The starting design was a nanobody set against a T9SS C-terminal target domain-containing protein from Ignavibacteria, lying across several target strands and an adjoining loop.

Target sequence: MQFEFALEQNYPNPFNPVTTINFTLPNVGTTHELSQQAKLTVYNLLGQEVRTLVNEAKPAGSYQIQFDASDLPSGIYFYSLTYGNHIQTRKLALLK

Starting nanobody: EVQLQASGGGFVQPGGSLRLSCAASGSTFGVDLIGWFRQAPGKEREFVSAIDTDEEGTSYYADSVKGRFTISRDNSKNTVYLQMNSLRAEDTATYYCAPIYPEGFPGRKMYWGQGTQVTVSS

All structures and changes in binding described here came from computation, and none was measured. Residues are numbered sequentially along each chain, without an antibody numbering scheme.

The binder's framework residues F37, R45, F47 and W112 gathered around L45 and L46 in the target loop. From CDR3, I100, F105 and P106 covered a patch that included the target's Y43 and F78. The binder's Y60 rested on target I76, while its D32 and D52 formed salt bridges with target K91. Each step was compared with the best design up to that point, called the baseline.

Step 1 made the edit E56S in CDR2, where the glutamate had no lasting contact with the target. The change was predicted to be neutral, and the baseline stayed. Serine found no partner either, which probably explains the indifference, although binder P102 settled against target F78.

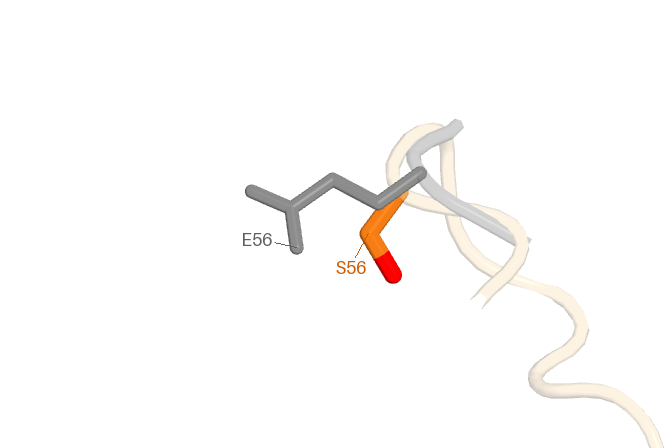
E56S, with no target residue near enough to draw; close-ups show the old side chain in gray, the new one in orange and target residues in blue. Only one of the repeated predictions is pictured each time, with dashes for its possible hydrogen bonds; the text goes by what most predictions agree on, which may be fewer bonds.

Step 2 introduced P102V in CDR3, where proline only grazed the target's F78 and T89. This edit was predicted to be beneficial and entered the baseline. Valine pressed against target F78, T89 and R90, suggesting that its branched side chain covered the strand surface better than the proline ring. Elsewhere, binder L33 met target K91, while D32 lost its salt bridge and F105 lost contact with target L46.

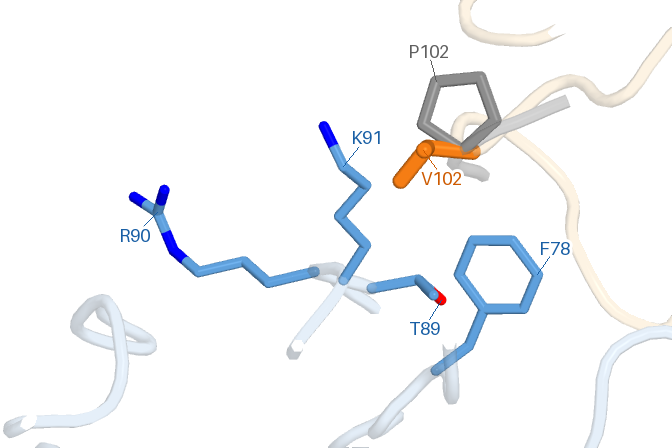
P102V beside target F78, T89, R90 and K91.

Step 3 combined L33V+I100V+F105Y. In CDR1, L33 had touched target K91, while I100 lay against target L45 and F78. F105 had contacted target Y43, L45, G47 and F78, with a backbone hydrogen bond to T89. The set was predicted to be tolerated but brought no gain and was not kept. V33 shifted to target I76, V100 retained both partners, and Y105 preserved most ring contacts while hydrogen bonding to the backbone of target L45. A hydrogen bond from binder D63 to the backbone of target S74 disappeared. These conservative edits may each have mattered little, or their effects may have cancelled.

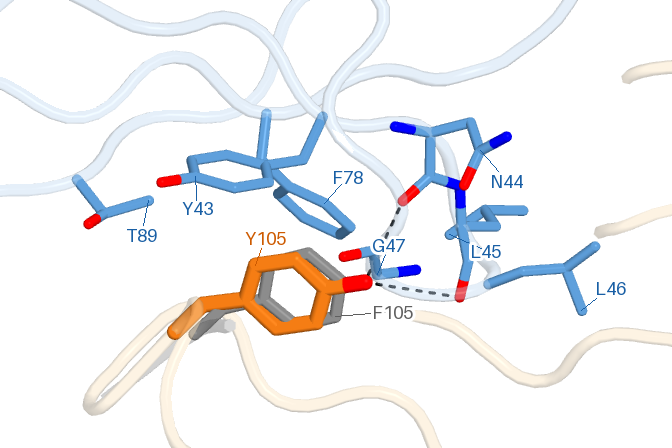
F105Y among target residues including Y43, L45, G47, F78 and T89.

In step 4, F105D replaced that same ring, which lay between the target's loop and F78. The prediction was strongly deleterious, and phenylalanine stayed. Aspartate made no stable contact with the target, and the binder's D63 hydrogen bond was again lost. A short, charged side chain was probably unable to cover this largely nonpolar patch or to repay the cost of shedding its water.

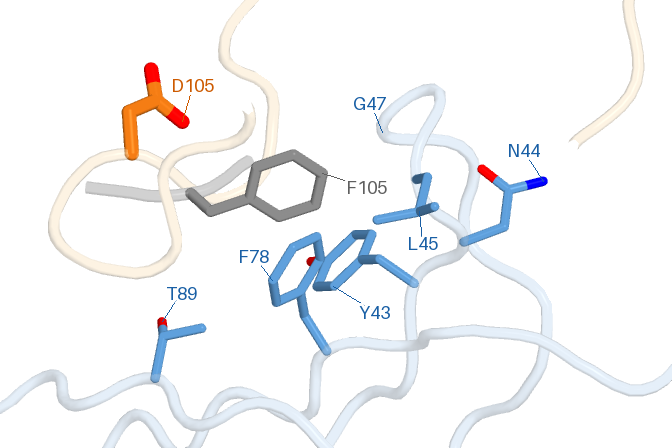
F105D with target Y43, N44, L45, G47, F78 and T89.

Step 5 tested D52Y in CDR2, at the aspartate paired with target K91. It was predicted to be very damaging and was discarded. Tyrosine lay against the lysine but could not form a salt bridge, which suggested that contact alone was a poor substitute for the negative charge.

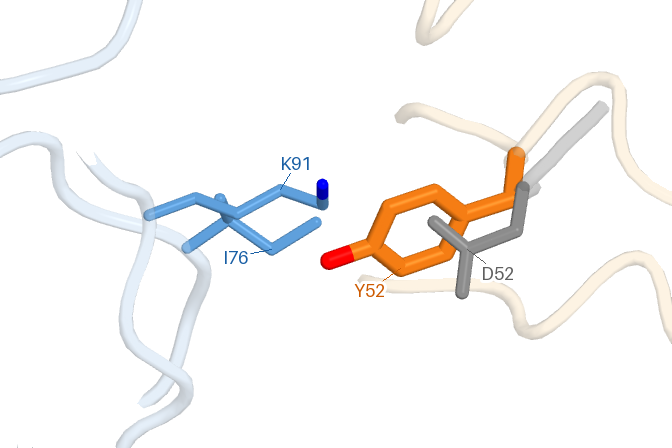
D52Y near target I76 and K91.

Step 6 made the edit I100L, at the CDR3 residue resting on target L45 and F78. Leucine was predicted to be advantageous, giving a new baseline. It kept the contact with L45 but not with F78, which now met binder L33. Because the two isomers differ in branching rather than size, the gain may have come from a better fit among neighbors, though the contacts did not clearly explain it.

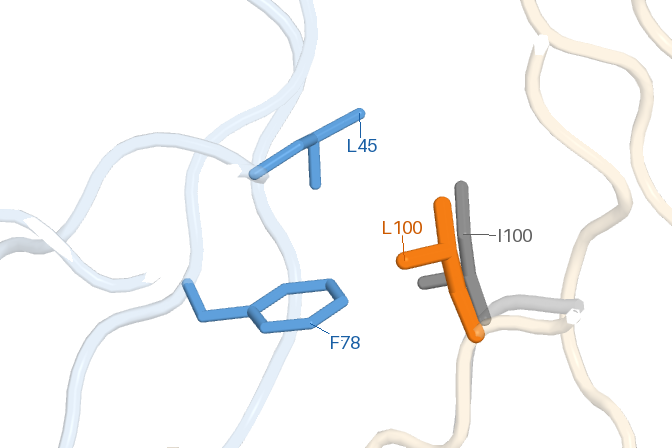
I100L beside target L45 and F78.

Step 7 returned to the binder's salt bridge with target K91 through D52E. The predicted effect was neutral, so aspartate remained. Glutamate preserved the bridge and also lay against the lysine. In this setting, the shared charge seemed to matter more than the extra methylene group.

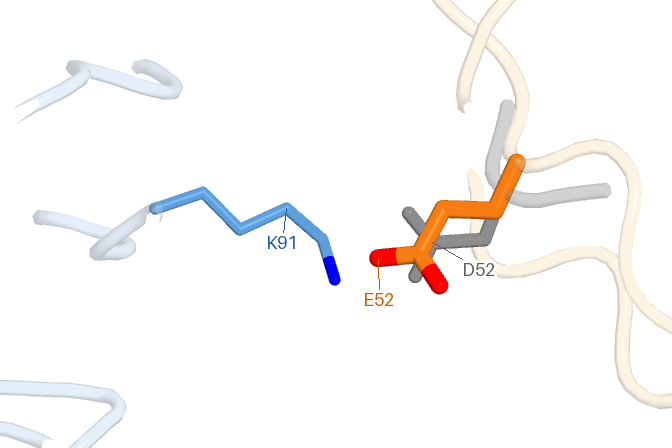
D52E with target K91.

Step 8 brought together L33V+D52E+K109P. In the baseline, L33 contacted target I76 and F78, D52 paired with target K91, and K109 in CDR3 had no persistent partner on the target. The combination was predicted to be beneficial, and all three edits were carried forward. V33 and E52 both touched target I76, E52 maintained the salt bridge, and P109 stayed out of contact. Binder Y60 gained target G75 and L95, and L100 reached target F78. A smaller residue at 33 may have made room for a longer one at 52, and proline may have stiffened CDR3, but this step could not separate their contributions.

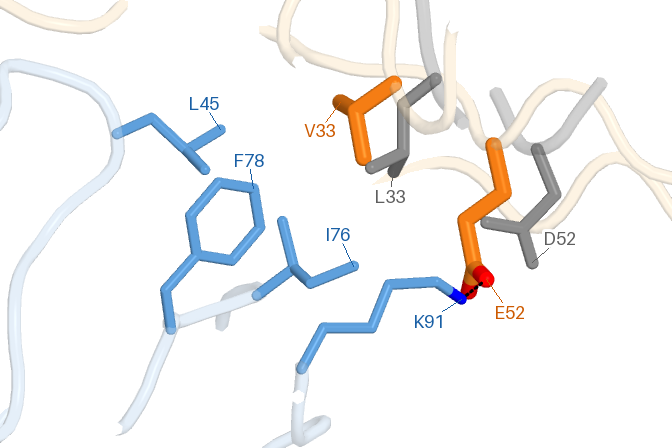
L33V+D52E with target L45, I76, F78 and K91.

Step 9 altered CDR3 with L100Q+F105Y+P106D. L100 had rested on target L45 and F78, F105 on target Y43, G47 and F78, and P106 on target Y43. Together the edits were predicted to be severely damaging, and none was retained. Q100 kept both partners and added a hydrogen bond to the backbone of target L45. Y105 traded contact with target G47 for packing against T89, while D106 only brushed target Y43 and I87. Placing polar groups on a hydrophobic surface plausibly cost more than the new bond returned, although no single edit could be blamed.

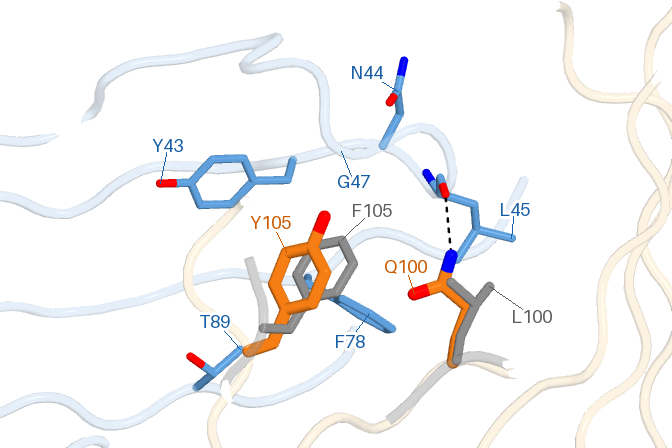
F105Y+L100Q among target residues including Y43, L45, F78 and T89.

In step 10, F105L exchanged the ring lying against target Y43, G47 and F78 for an aliphatic side chain. This was predicted to be highly deleterious, leaving the baseline unchanged. Leucine held on to target F78 and the backbone hydrogen bond to T89 but lost Y43 and G47, while binder V33 picked up target K91. Hydrophobicity alone appeared insufficient, and the breadth of an aromatic ring was probably needed to span the patch.

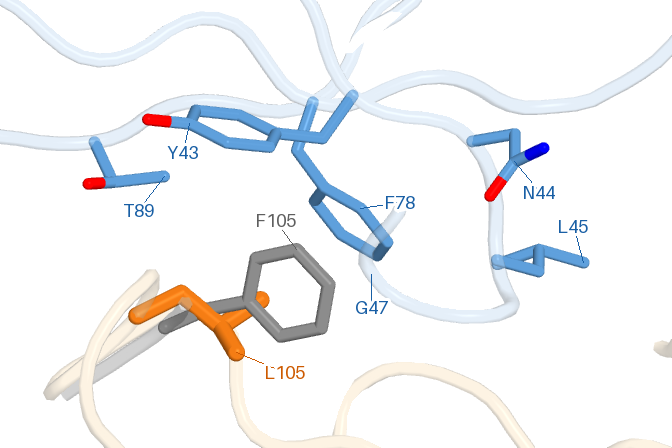
F105L with target Y43, N44, L45, G47, F78 and T89.

Step 11 applied E56S+L100I+M110I. E56 had no regular target contact, L100 touched target L45 and F78, and M110 in CDR3 touched target L46. The trio was predicted to be tolerated, with no advantage, and was set aside. S56 remained free, I110 kept L46, and I100 kept only F78, while binder V33 took up contact with target L45. Similar hydrophobic side chains seemed able to share out the same surface in another way.

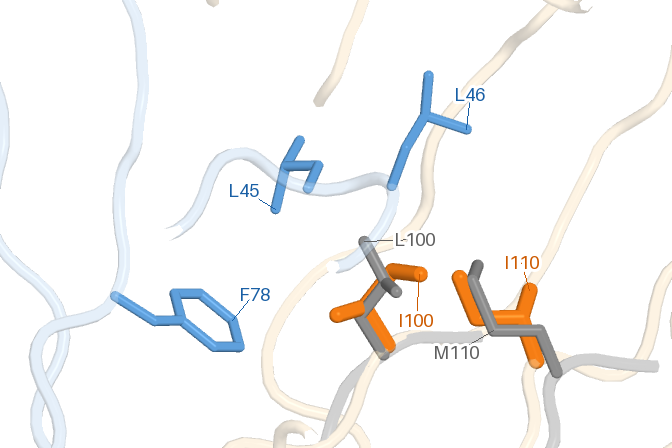
L100I+M110I beside target L45, L46 and F78.

Step 12 tested D32G+L100I+Y101F. D32 in CDR1 had only skimmed target K91, and Y101 in CDR3 had only skimmed target F78, whereas L100 sat against target L45 and F78. The result was predicted to be strongly deleterious and was rejected. The nanobody could no longer be placed reliably on the target, so there were no contacts to interpret. Since L100I had been tolerated in other company, suspicion fell more on a loosened CDR1 or the missing tyrosine hydroxyl, but the cause was unresolved.

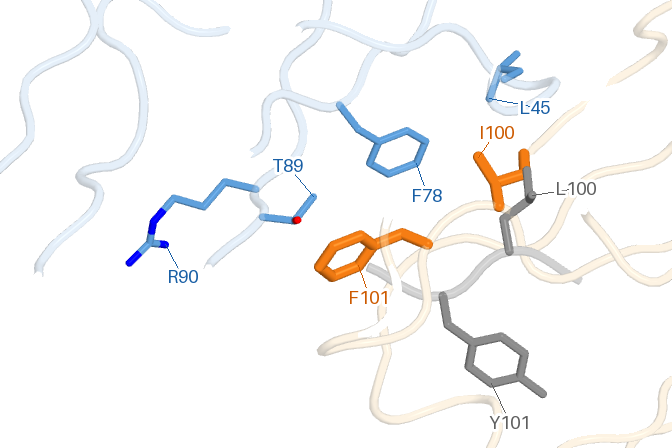
L100I+Y101F with target L45, F78, T89 and R90.

Step 13 made the reversion E52D, shortening the side chain that touched target I76 and paired with K91. It was predicted to be damaging, so glutamate stayed. Aspartate kept the salt bridge but no longer reached I76. The two acids had been interchangeable in step 7, so the extra length apparently became useful only in the design carrying V33 and P109. The value of an edit can depend on the residues around it.

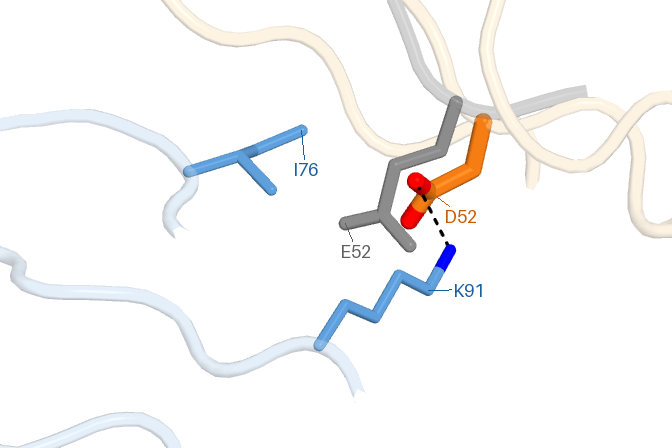
E52D near target I76 and K91.

In step 14, V33G removed the CDR1 side chain that rested on target I76. The edit was predicted to be very damaging and was dropped. No dependable bound arrangement emerged, leaving no contacts to explain the loss. Glycine may have opened a cavity or made the loop too flexible, where both leucine and valine had supplied nonpolar bulk.

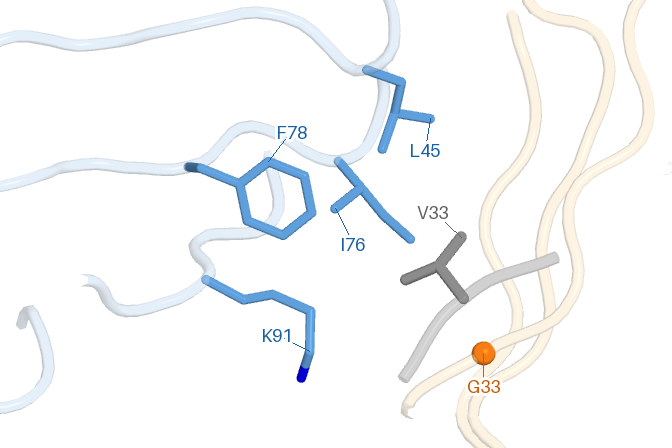
V33G with target L45, I76, F78 and K91.

Step 15 introduced E52W at the glutamate that engaged target I76 and K91. Tryptophan was predicted to be highly deleterious and was not adopted. It touched both residues, but the salt bridge vanished and binder L100 lost target F78. As with tyrosine earlier, the likely cause was the missing charge, perhaps compounded by bulk.

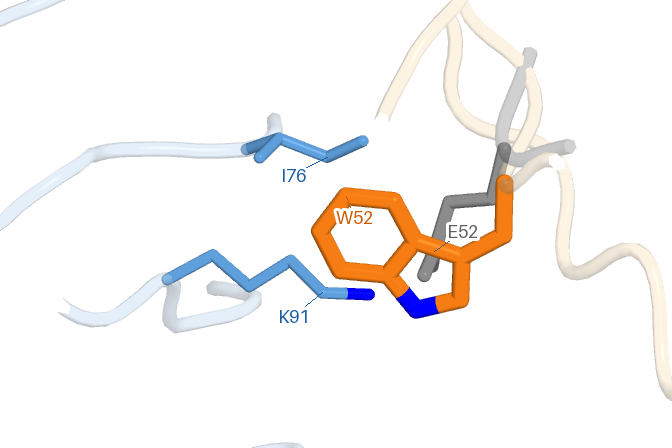
E52W beside target I76 and K91.

Step 16 made the edit A50L in CDR2, where alanine had only marginal contact with target L45. The prediction was severely damaging, and the baseline stood. Leucine reached target L45 and I76, but binder E52 lost its contact with I76 and L100 lost target F78. The larger side chain probably crowded an interface that already fitted, gaining contacts at its neighbors' expense.

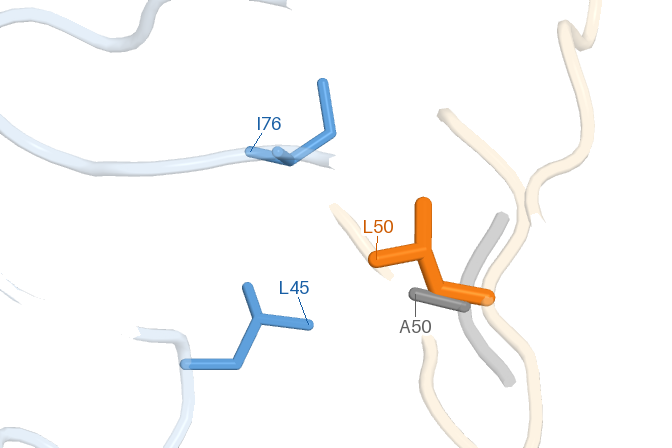
A50L near target L45 and I76.

The best design overall was the one from step 8, carrying L33V+D52E+I100L+P102V+K109P. It was predicted to bind far better than the starting nanobody, with moderate confidence in the modelled interface.

Final nanobody: EVQLQASGGGFVQPGGSLRLSCAASGSTFGVDVIGWFRQAPGKEREFVSAIETDEEGTSYYADSVKGRFTISRDNSKNTVYLQMNSLRAEDTATYYCAPLYVEGFPGRPMYWGQGTQVTVSS

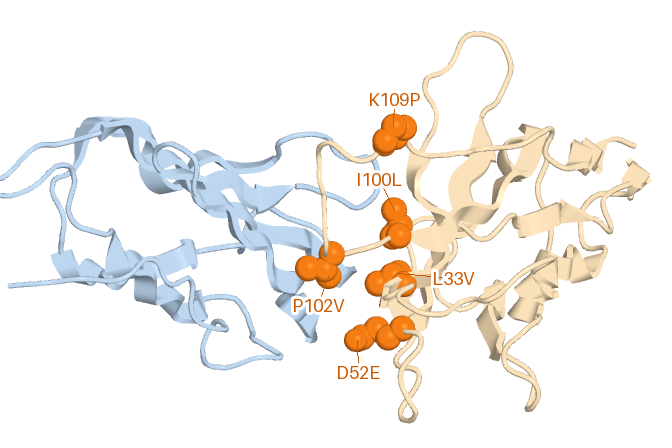
The final complex, with the target in pale blue, the binder in pale orange and the side chains that differ from the start as orange spheres.

For this target, the predictions favored a binder that covered the hydrophobic surface formed by L45, L46, I76 and F78 and offered a negative charge to K91. On the binder, that meant an aromatic ring at 105 spanning target Y43 and F78, valine at 102 against the strands, and medium aliphatic side chains at 100 and 33, with leucine and valine respectively in the best design. Position 52 needed an acid, preferably glutamate once V33 and P109 were present. Binder F37, R45, F47, M110 and W112 enclosed the target's two loop leucines, and Y60 covered the region around target I76, although the framework positions were never varied.

The predictions disfavored replacing the ring at 105 with a charged or aliphatic residue, trading the acid at 52 for an aromatic one, placing glycine at 33, enlarging A50 to leucine, and making several CDR3 contact residues more polar at once. They favored modest adjustments of hydrophobic shape around an intact aromatic contact and salt bridge.